User: The target is a putative pterin-4-alpha-carbinolamine dehydratase from unclassified Armatimonadota.

Target sequence: MERRKLDPHEIETMLPTLGGWSYNGEQIRKTFKFGSYKDGLVFAVAVGQLADRMDHHPDLFIGYQRVEVGLNTHDLGGISTFDFELARQIESLV

Starting minibinder: GKEYELRIVNEKAMMKALYDLLDRIEADEEEATATIETGDETYEITVKKLSDDEIAITIKVVDGDKERVLRFIFPFPEEQ

A model of the two together, with the target as the first chain:
């Protein structure tokens, strides 16, 4: 997969393919909700493993029964193909 | 492809093991460890109580002569 910055039209076109993700001008983001704190914790560990394998890391916020995920690519100054690929892999966990 | 599917299978196997280890911590063990082999990798997973309110989770993945280690620290208070 080529690691490249996406333009706004590409982001707009690709977001609906993920289901429940939004773009706030800085990151693509989704909040995952769980039936327990333990479920969110296990999910967050798995997300960390996927991120480490890709050497591409999200922002994570772990709340009581939710995990908020934010993705961007700092050195490219925006959203990249890697942001969407990691989001797709994260979706496969649930 | 096939690489991505294997990654998901491996991480789901890790998640299952992690649930079992967390159950052991909830059952008052101070530290619990599992080793699983999935795909071409070996996972060594440790959950350790750091205090009454926190745990550390360490995931070591060995693939041949390469090793990756991640460590997480989470609130994990005792149930009332």
């Amino acid at each position: 997969m080529e690691r490249r910055k996406l333009d706004p039209h590409e982001i707009e076109t690709m977001l609906p393919t993920l289901g429940g993700w939004s773009y706030n001008g800085e990151q693509i983001r989704k909040t995952f909700k769980f039936g327990s704190y333990k479920d969110g914790l296990v999910f967050a560990v798995a997300v960390g493993q996927l991120a480490d394998r890709m050497d591409h890391h999200p922002d994570l916020f772990i709340g009581y029964q939710r995990v908020e995920v934010g993705l961007n690519t700092h050195d490219l100054g925006g959203i990249s193909t890697f942001d969407f690929e990691l989001a797709r892999q994260i979706e496969s966990l649930v | 492809g096939k690489e991505y599917e294997l990654r998901i299978v491996n991480e789901k196997a890790m998640m299952k093991a992690l649930y079992d280890l967390l159950d052991r911590i909830e059952a008052d063990e101070e530290e619990a460890t599992a080793t699983i082999e999935t795909g071409d990798e070996t996972y060594e997973i440790t959950v350790k109580k750091l205090s009454d309110d926190e745990i550390a989770i360490t995931i070591k993945v060995v693939d041949g002569d390469k090793e990756r280690v991640l460590r997480f620290i989470f609130p994990f208070p005792e149930e009332q």

Reply: All structures and binding outcomes here are computed, and none has been checked by experiment.

User: The binder's K12, in helix 1, hydrogen-bonds to the backbone of target S92 and rests against L93. What does K12Q do?

Reply: Computed binding goes down. Glutamine only grazes S92 and leaves L93, which binder M15 now touches. The shorter side chain probably lacks lysine's reach.

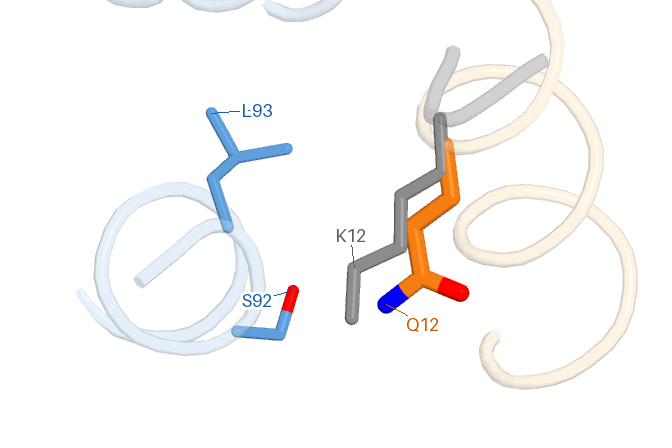
K12Q beside target S92 and L93, with the old side chain in gray, the new one in orange and target residues in blue. These views use one predicted model apiece and draw its polar contacts as dashes; the description keeps to bonds found in a majority of the models.

User: What about E41G/F74W? In the binder's strands, E41 forms a salt bridge with target R53, and F74 sits against target L41, V45 and I62.

Reply: Predicted affinity falls sharply. Glycine gives up the salt bridge. Tryptophan hydrogen-bonds to target Y37 and touches L41, A44 and I62, but both it and binder I59 lose V45. The missing charge or the bulkier ring could be responsible.

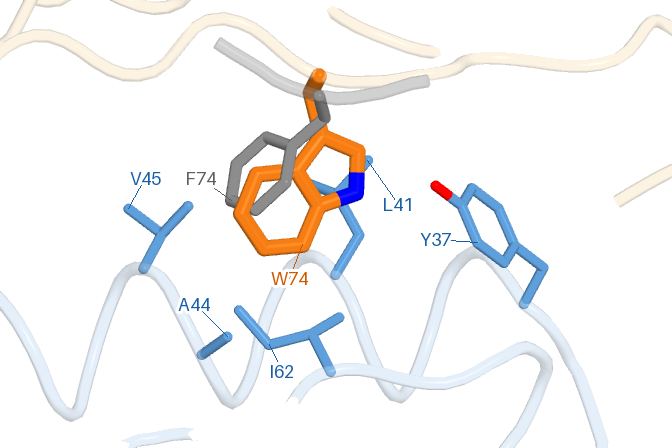
F74W with target Y37, L41, A44, V45 and I62.

User: K12R/M15G alters the lysine by target S92 and L93, plus a helix methionine lying on target V42 and A46. How does it fare?

Reply: It ranks far lower. Neither new residue holds a steady contact, and binder Y4 and I8 slip off target Q89. Glycine removes a hydrophobic side chain and may loosen the helix, though its effect is mixed with the arginine's.

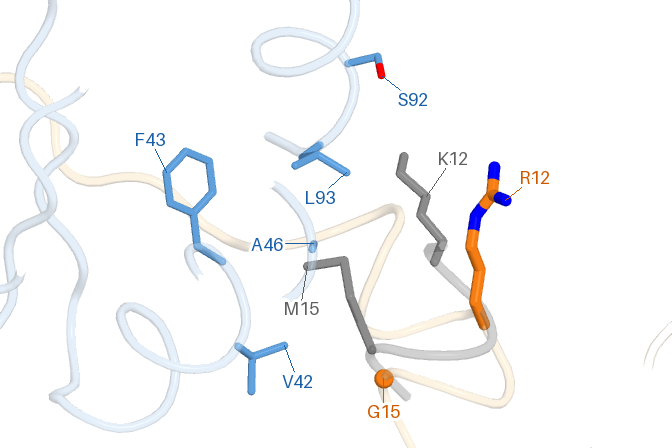
M15G and K12R with target V42, F43, A46, S92 and L93.

User: And Y4R/E79N? The binder's Y4, early in the helix, leans on target Q89, while E79, in the terminal loop, has no lasting target contact.

Reply: Predicted affinity increases, and this mutant becomes the parent sequence. R4 keeps Q89 and adds a salt bridge to target E85, while N79 stays off the target. The new charge pair is a plausible cause, but neither change is tested alone.

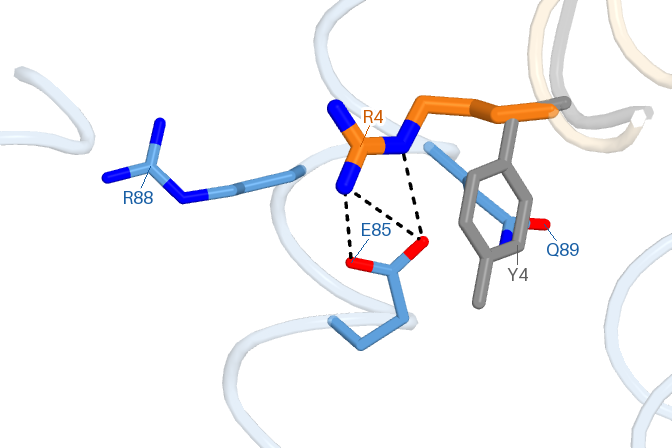
Y4R with target E85, R88 and Q89.

User: What happens with F74I, replacing the ring that covers target L41, V45 and I62?

Reply: The mutant ranks lower than the parent sequence. Isoleucine reaches only L41, and binder I59 loses V45. Although hydrophobic, it seems too small to span the patch.

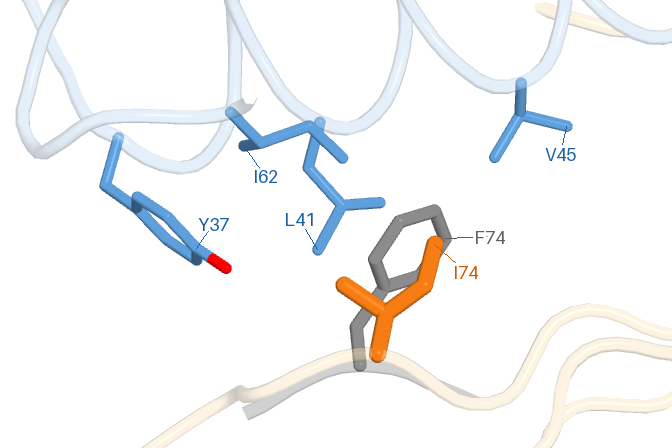
F74I with target Y37, L41, V45 and I62.

User: R68Y/F72S lies in the binder's fourth strand. R68 pairs with target D52 and brushes the like-charged R53, and F72 lies over target V45 and G48. What is the result?

Reply: The pair is predicted to weaken binding. Neither replacement keeps a steady contact, and binder L70 and Y19 lose target D52 and D39, respectively. Removing a salt bridge and removing hydrophobic cover probably both matter, in unknown proportions.

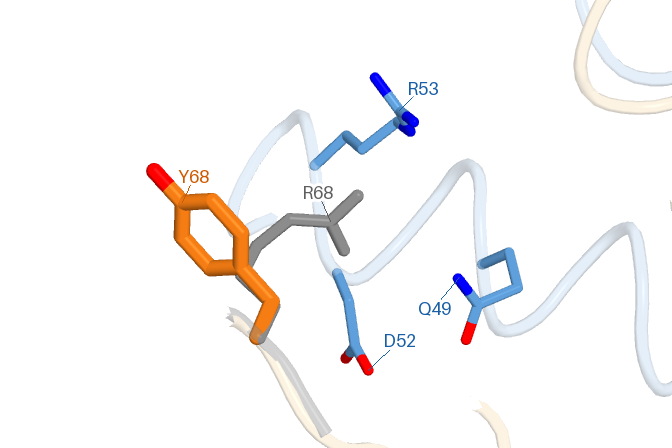
R68Y with target Q49, D52 and R53.

User: How about E41Y, at the binder glutamate that pairs with target R53?

Reply: Computed binding drops steeply. Tyrosine hydrogen-bonds to R53 but cannot offset its charge. Binder R4 and I8 also leave target Q89, and I8 leaves L50. Since the mutant containing E41G also fares badly, a negative charge appears valuable here.

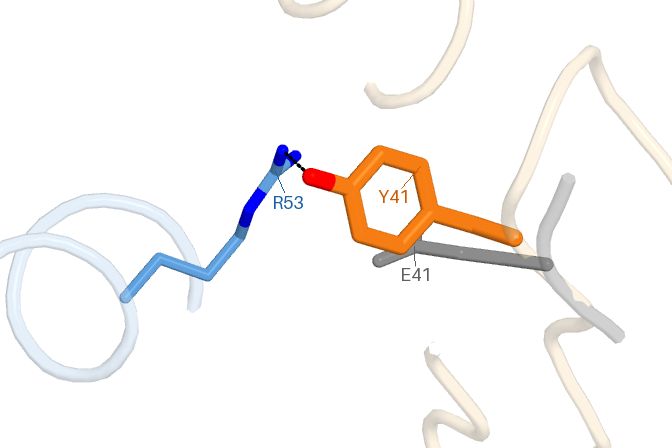
E41Y with target R53.

User: The binder's I57, in strand 3, only skims target L41 and V45. Does I57T make a difference?

Reply: Predicted affinity decreases. Threonine has no steady target contact, but so small a loss explains little. Isoleucine may help hold the binder's sheet and helix together, which a smaller, polar residue would do less well.

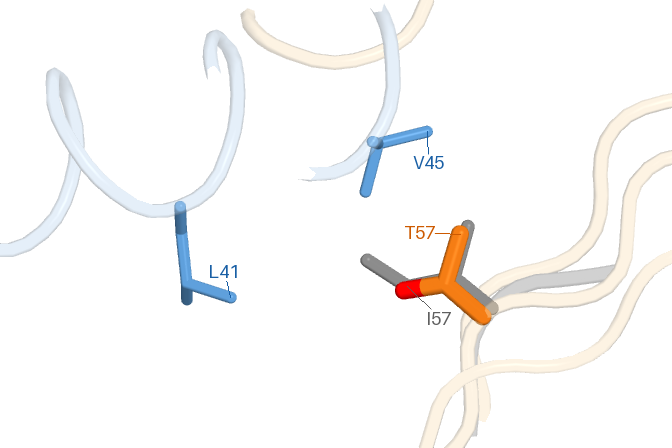
I57T with target L41 and V45.

User: What of P75A? That proline, ending the binder's fourth strand, hydrogen-bonds through its backbone to target Y37.

Reply: It ranks lower. Alanine keeps the same hydrogen bond, so the contacts offer no explanation. Proline's rigidity may help position neighboring F74 and F76.

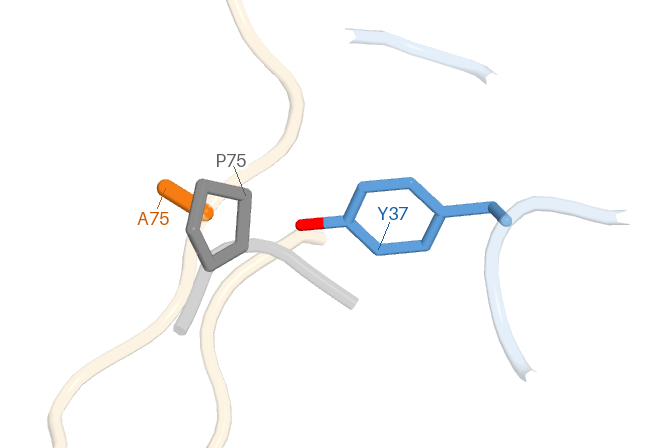
P75A with target Y37.

User: What does K12R do alone, given the lysine's contacts with target S92 and L93?

Reply: Predicted affinity falls. Arginine retains the hydrogen bond to the S92 backbone but loses L93, as glutamine does. That suggests lysine's fit against the leucine matters, and that positive charge is not enough.

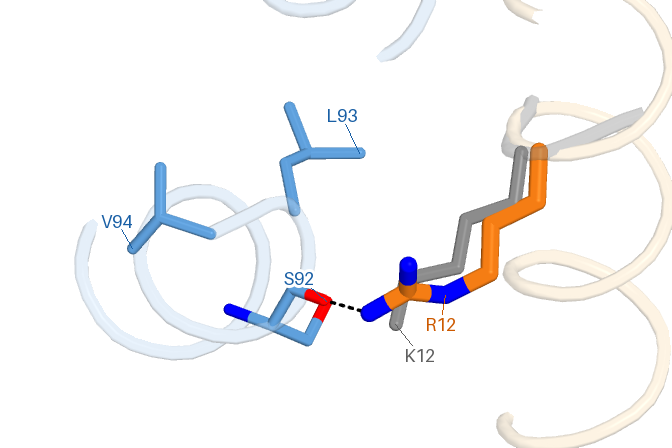
K12R with target S92, L93 and V94.

User: In M14A/F72V, the binder's M14 touches target V45 and A46 from the helix, and F72 touches V45 and G48 from the sheet. How does that compare?

Reply: Computed binding goes down. Alanine makes no steady contact, and valine just grazes V45. Binder R68 and Y19 also lose their bonds to target D52 and D39. Shrinking both side chains probably leaves V45 poorly covered, though their effects cannot be separated.

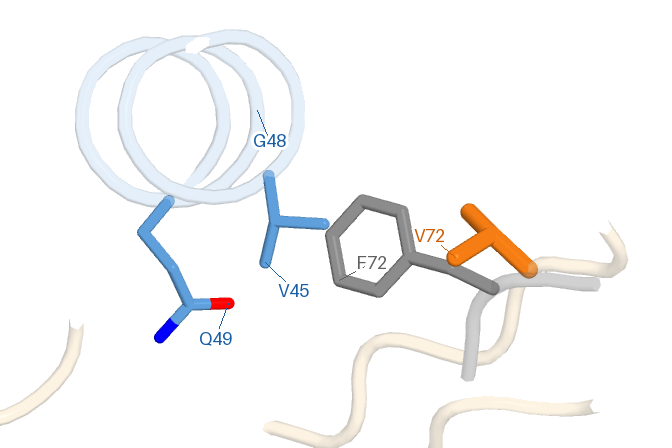
F72V with target V45, G48 and Q49.

User: The binder's Y43, in strand 2, hydrogen-bonds to target R53. What follows from Y43P?

Reply: It is predicted to weaken binding greatly. The hydrogen bond disappears, binder R4 and I8 lose target Q89, and I8 loses L50. Proline lacks a backbone NH for strand pairing, so it may distort the sheet as well.

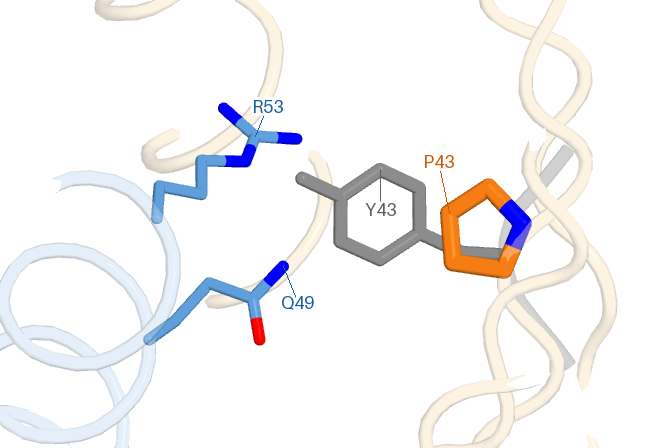
Y43P with target Q49 and R53.

User: And M14N/F74Y? The methionine rests on target V45 and A46, and the phenylalanine on L41, V45 and I62.

Reply: This mutant ranks far lower. Tyrosine keeps the phenylalanine's contacts, but asparagine leaves V45 and A46 and only skims target Q49. Binder E11 trades its salt bridge with R53 for a hydrogen bond to Q49. Polar groups probably suit this hydrophobic surface poorly, though either change could dominate.

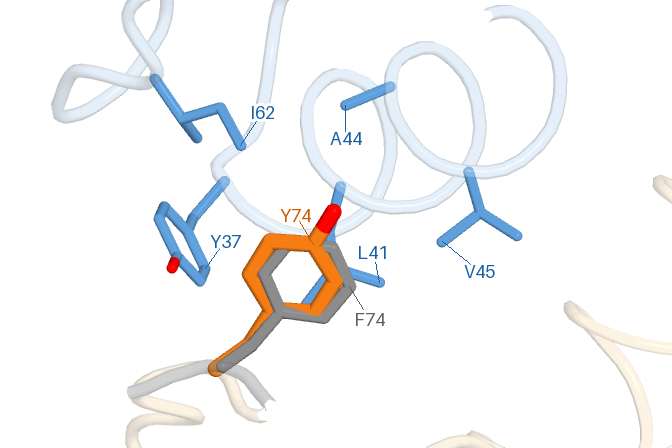
F74Y with target Y37, L41, A44, V45 and I62.

User: L18K/Y19Q alters neighbors in the binder's helix. L18 sits on target V42 and V45, while Y19 touches K38, D39 and V42 and hydrogen-bonds to D39. What is predicted?

Reply: Predicted affinity decreases sharply. No reliable bound arrangement emerges, so the new contacts are unknown. Burying a lysine against valines would be costly, but the glutamine may contribute too.

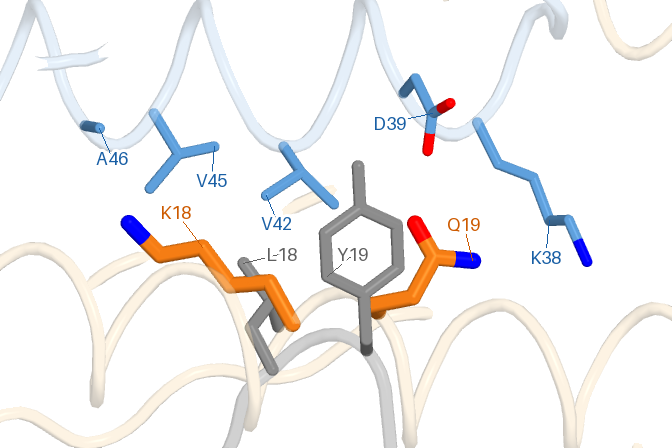
Y19Q and L18K with target K38, D39, V42, V45 and A46.

User: What about Y19N/R68K, changing that same tyrosine and the binder arginine that pairs with target D52 next to R53?

Reply: Computed binding stays about the same, and the parent sequence is kept. Lysine preserves the D52 salt bridge without crowding R53. Asparagine gives up D39 and V42 but hydrogen-bonds to target K38, which loses its salt bridge with binder E26. Both changes may be tolerated, or their effects may cancel.

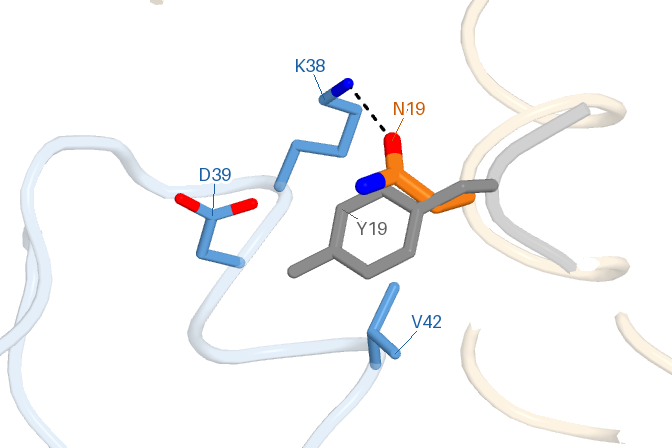
Y19N with target K38, D39 and V42.

User: How does M14L fare, with leucine replacing the methionine on target V45 and A46?

Reply: Predicted affinity falls. Leucine touches target Q49 instead, and binder R4 and I8 lose Q89, with I8 also leaving L50. Like alanine and asparagine, it misses V45 and A46, suggesting that methionine's long, flexible chain fits this spot.

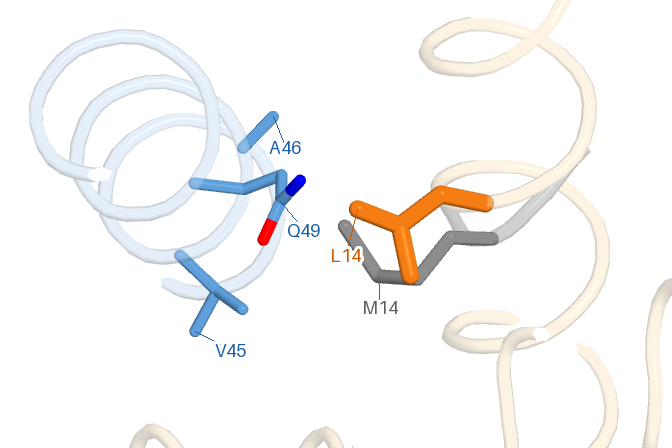
M14L with target V45, A46 and Q49.

User: And Y19R, at the binder tyrosine that touches target K38 and V42 and hydrogen-bonds to D39?

Reply: It is predicted to strengthen binding, and becomes the parent sequence. Arginine forms a salt bridge with D39 while still lying against K38 and V42. Binder E26 and F76 now press on K38, and M15 reaches target L93. The new charge pair probably outweighs repulsion from K38, whose charge is offset by binder D23 and E26.

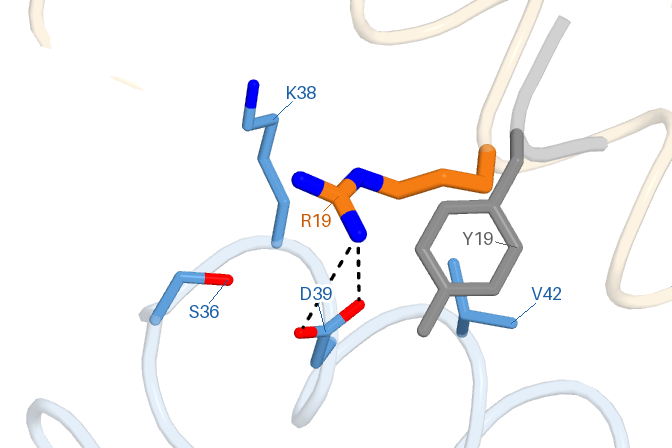
Y19R with target S36, K38, D39 and V42.

User: Which design is best overall, and what does this target want from a binder?

Reply: The best carries Y4R/Y19R/E79N. It ranks far higher than the start, and its interface is predicted with confidence.

Final sequence: GKERELRIVNEKAMMKALRDLLDRIEADEEEATATIETGDETYEITVKKLSDDEIAITIKVVDGDKERVLRFIFPFPENQ

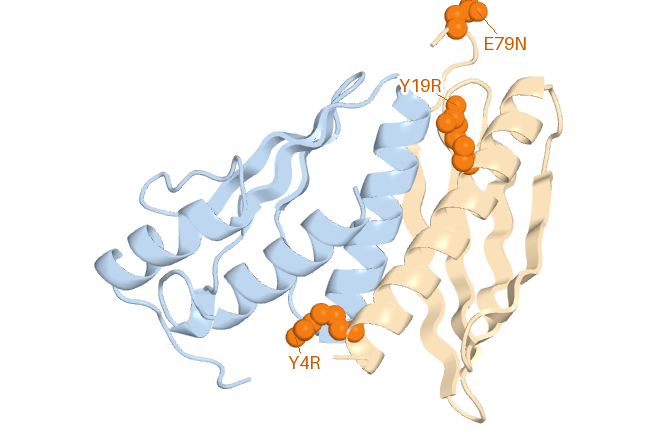
The final complex, with the target in pale blue, the binder in pale orange and side chains that differ from the start as orange spheres.

The predictions favor a closely fitted hydrophobic center over target L41, V42, V45, A46 and I62. The binder supplies methionines at 14 and 15, leucine at 18, and phenylalanines at 72 and 74, with I57 just behind. Even the hydrophobic swaps M14L and F74I lower computed binding, so shape appears to matter.

Around that center, they favor complementary charges: binder arginines at 4 and 19 for target E85 and D39, arginine or possibly lysine at 68 for D52, and glutamate at 41 for R53, supported by E11 and Y43. Binder D23 and E26 meet target K38 in the model, though neither is varied. Lysine is preferred at binder position 12, beside target S92 and L93, and proline at 75.

The predictions argue against small, polar or charged residues in the hydrophobic center, removing the acid facing target R53, and proline in the binder's second strand. Glycine within the helix also looks risky, although it appears only alongside another change.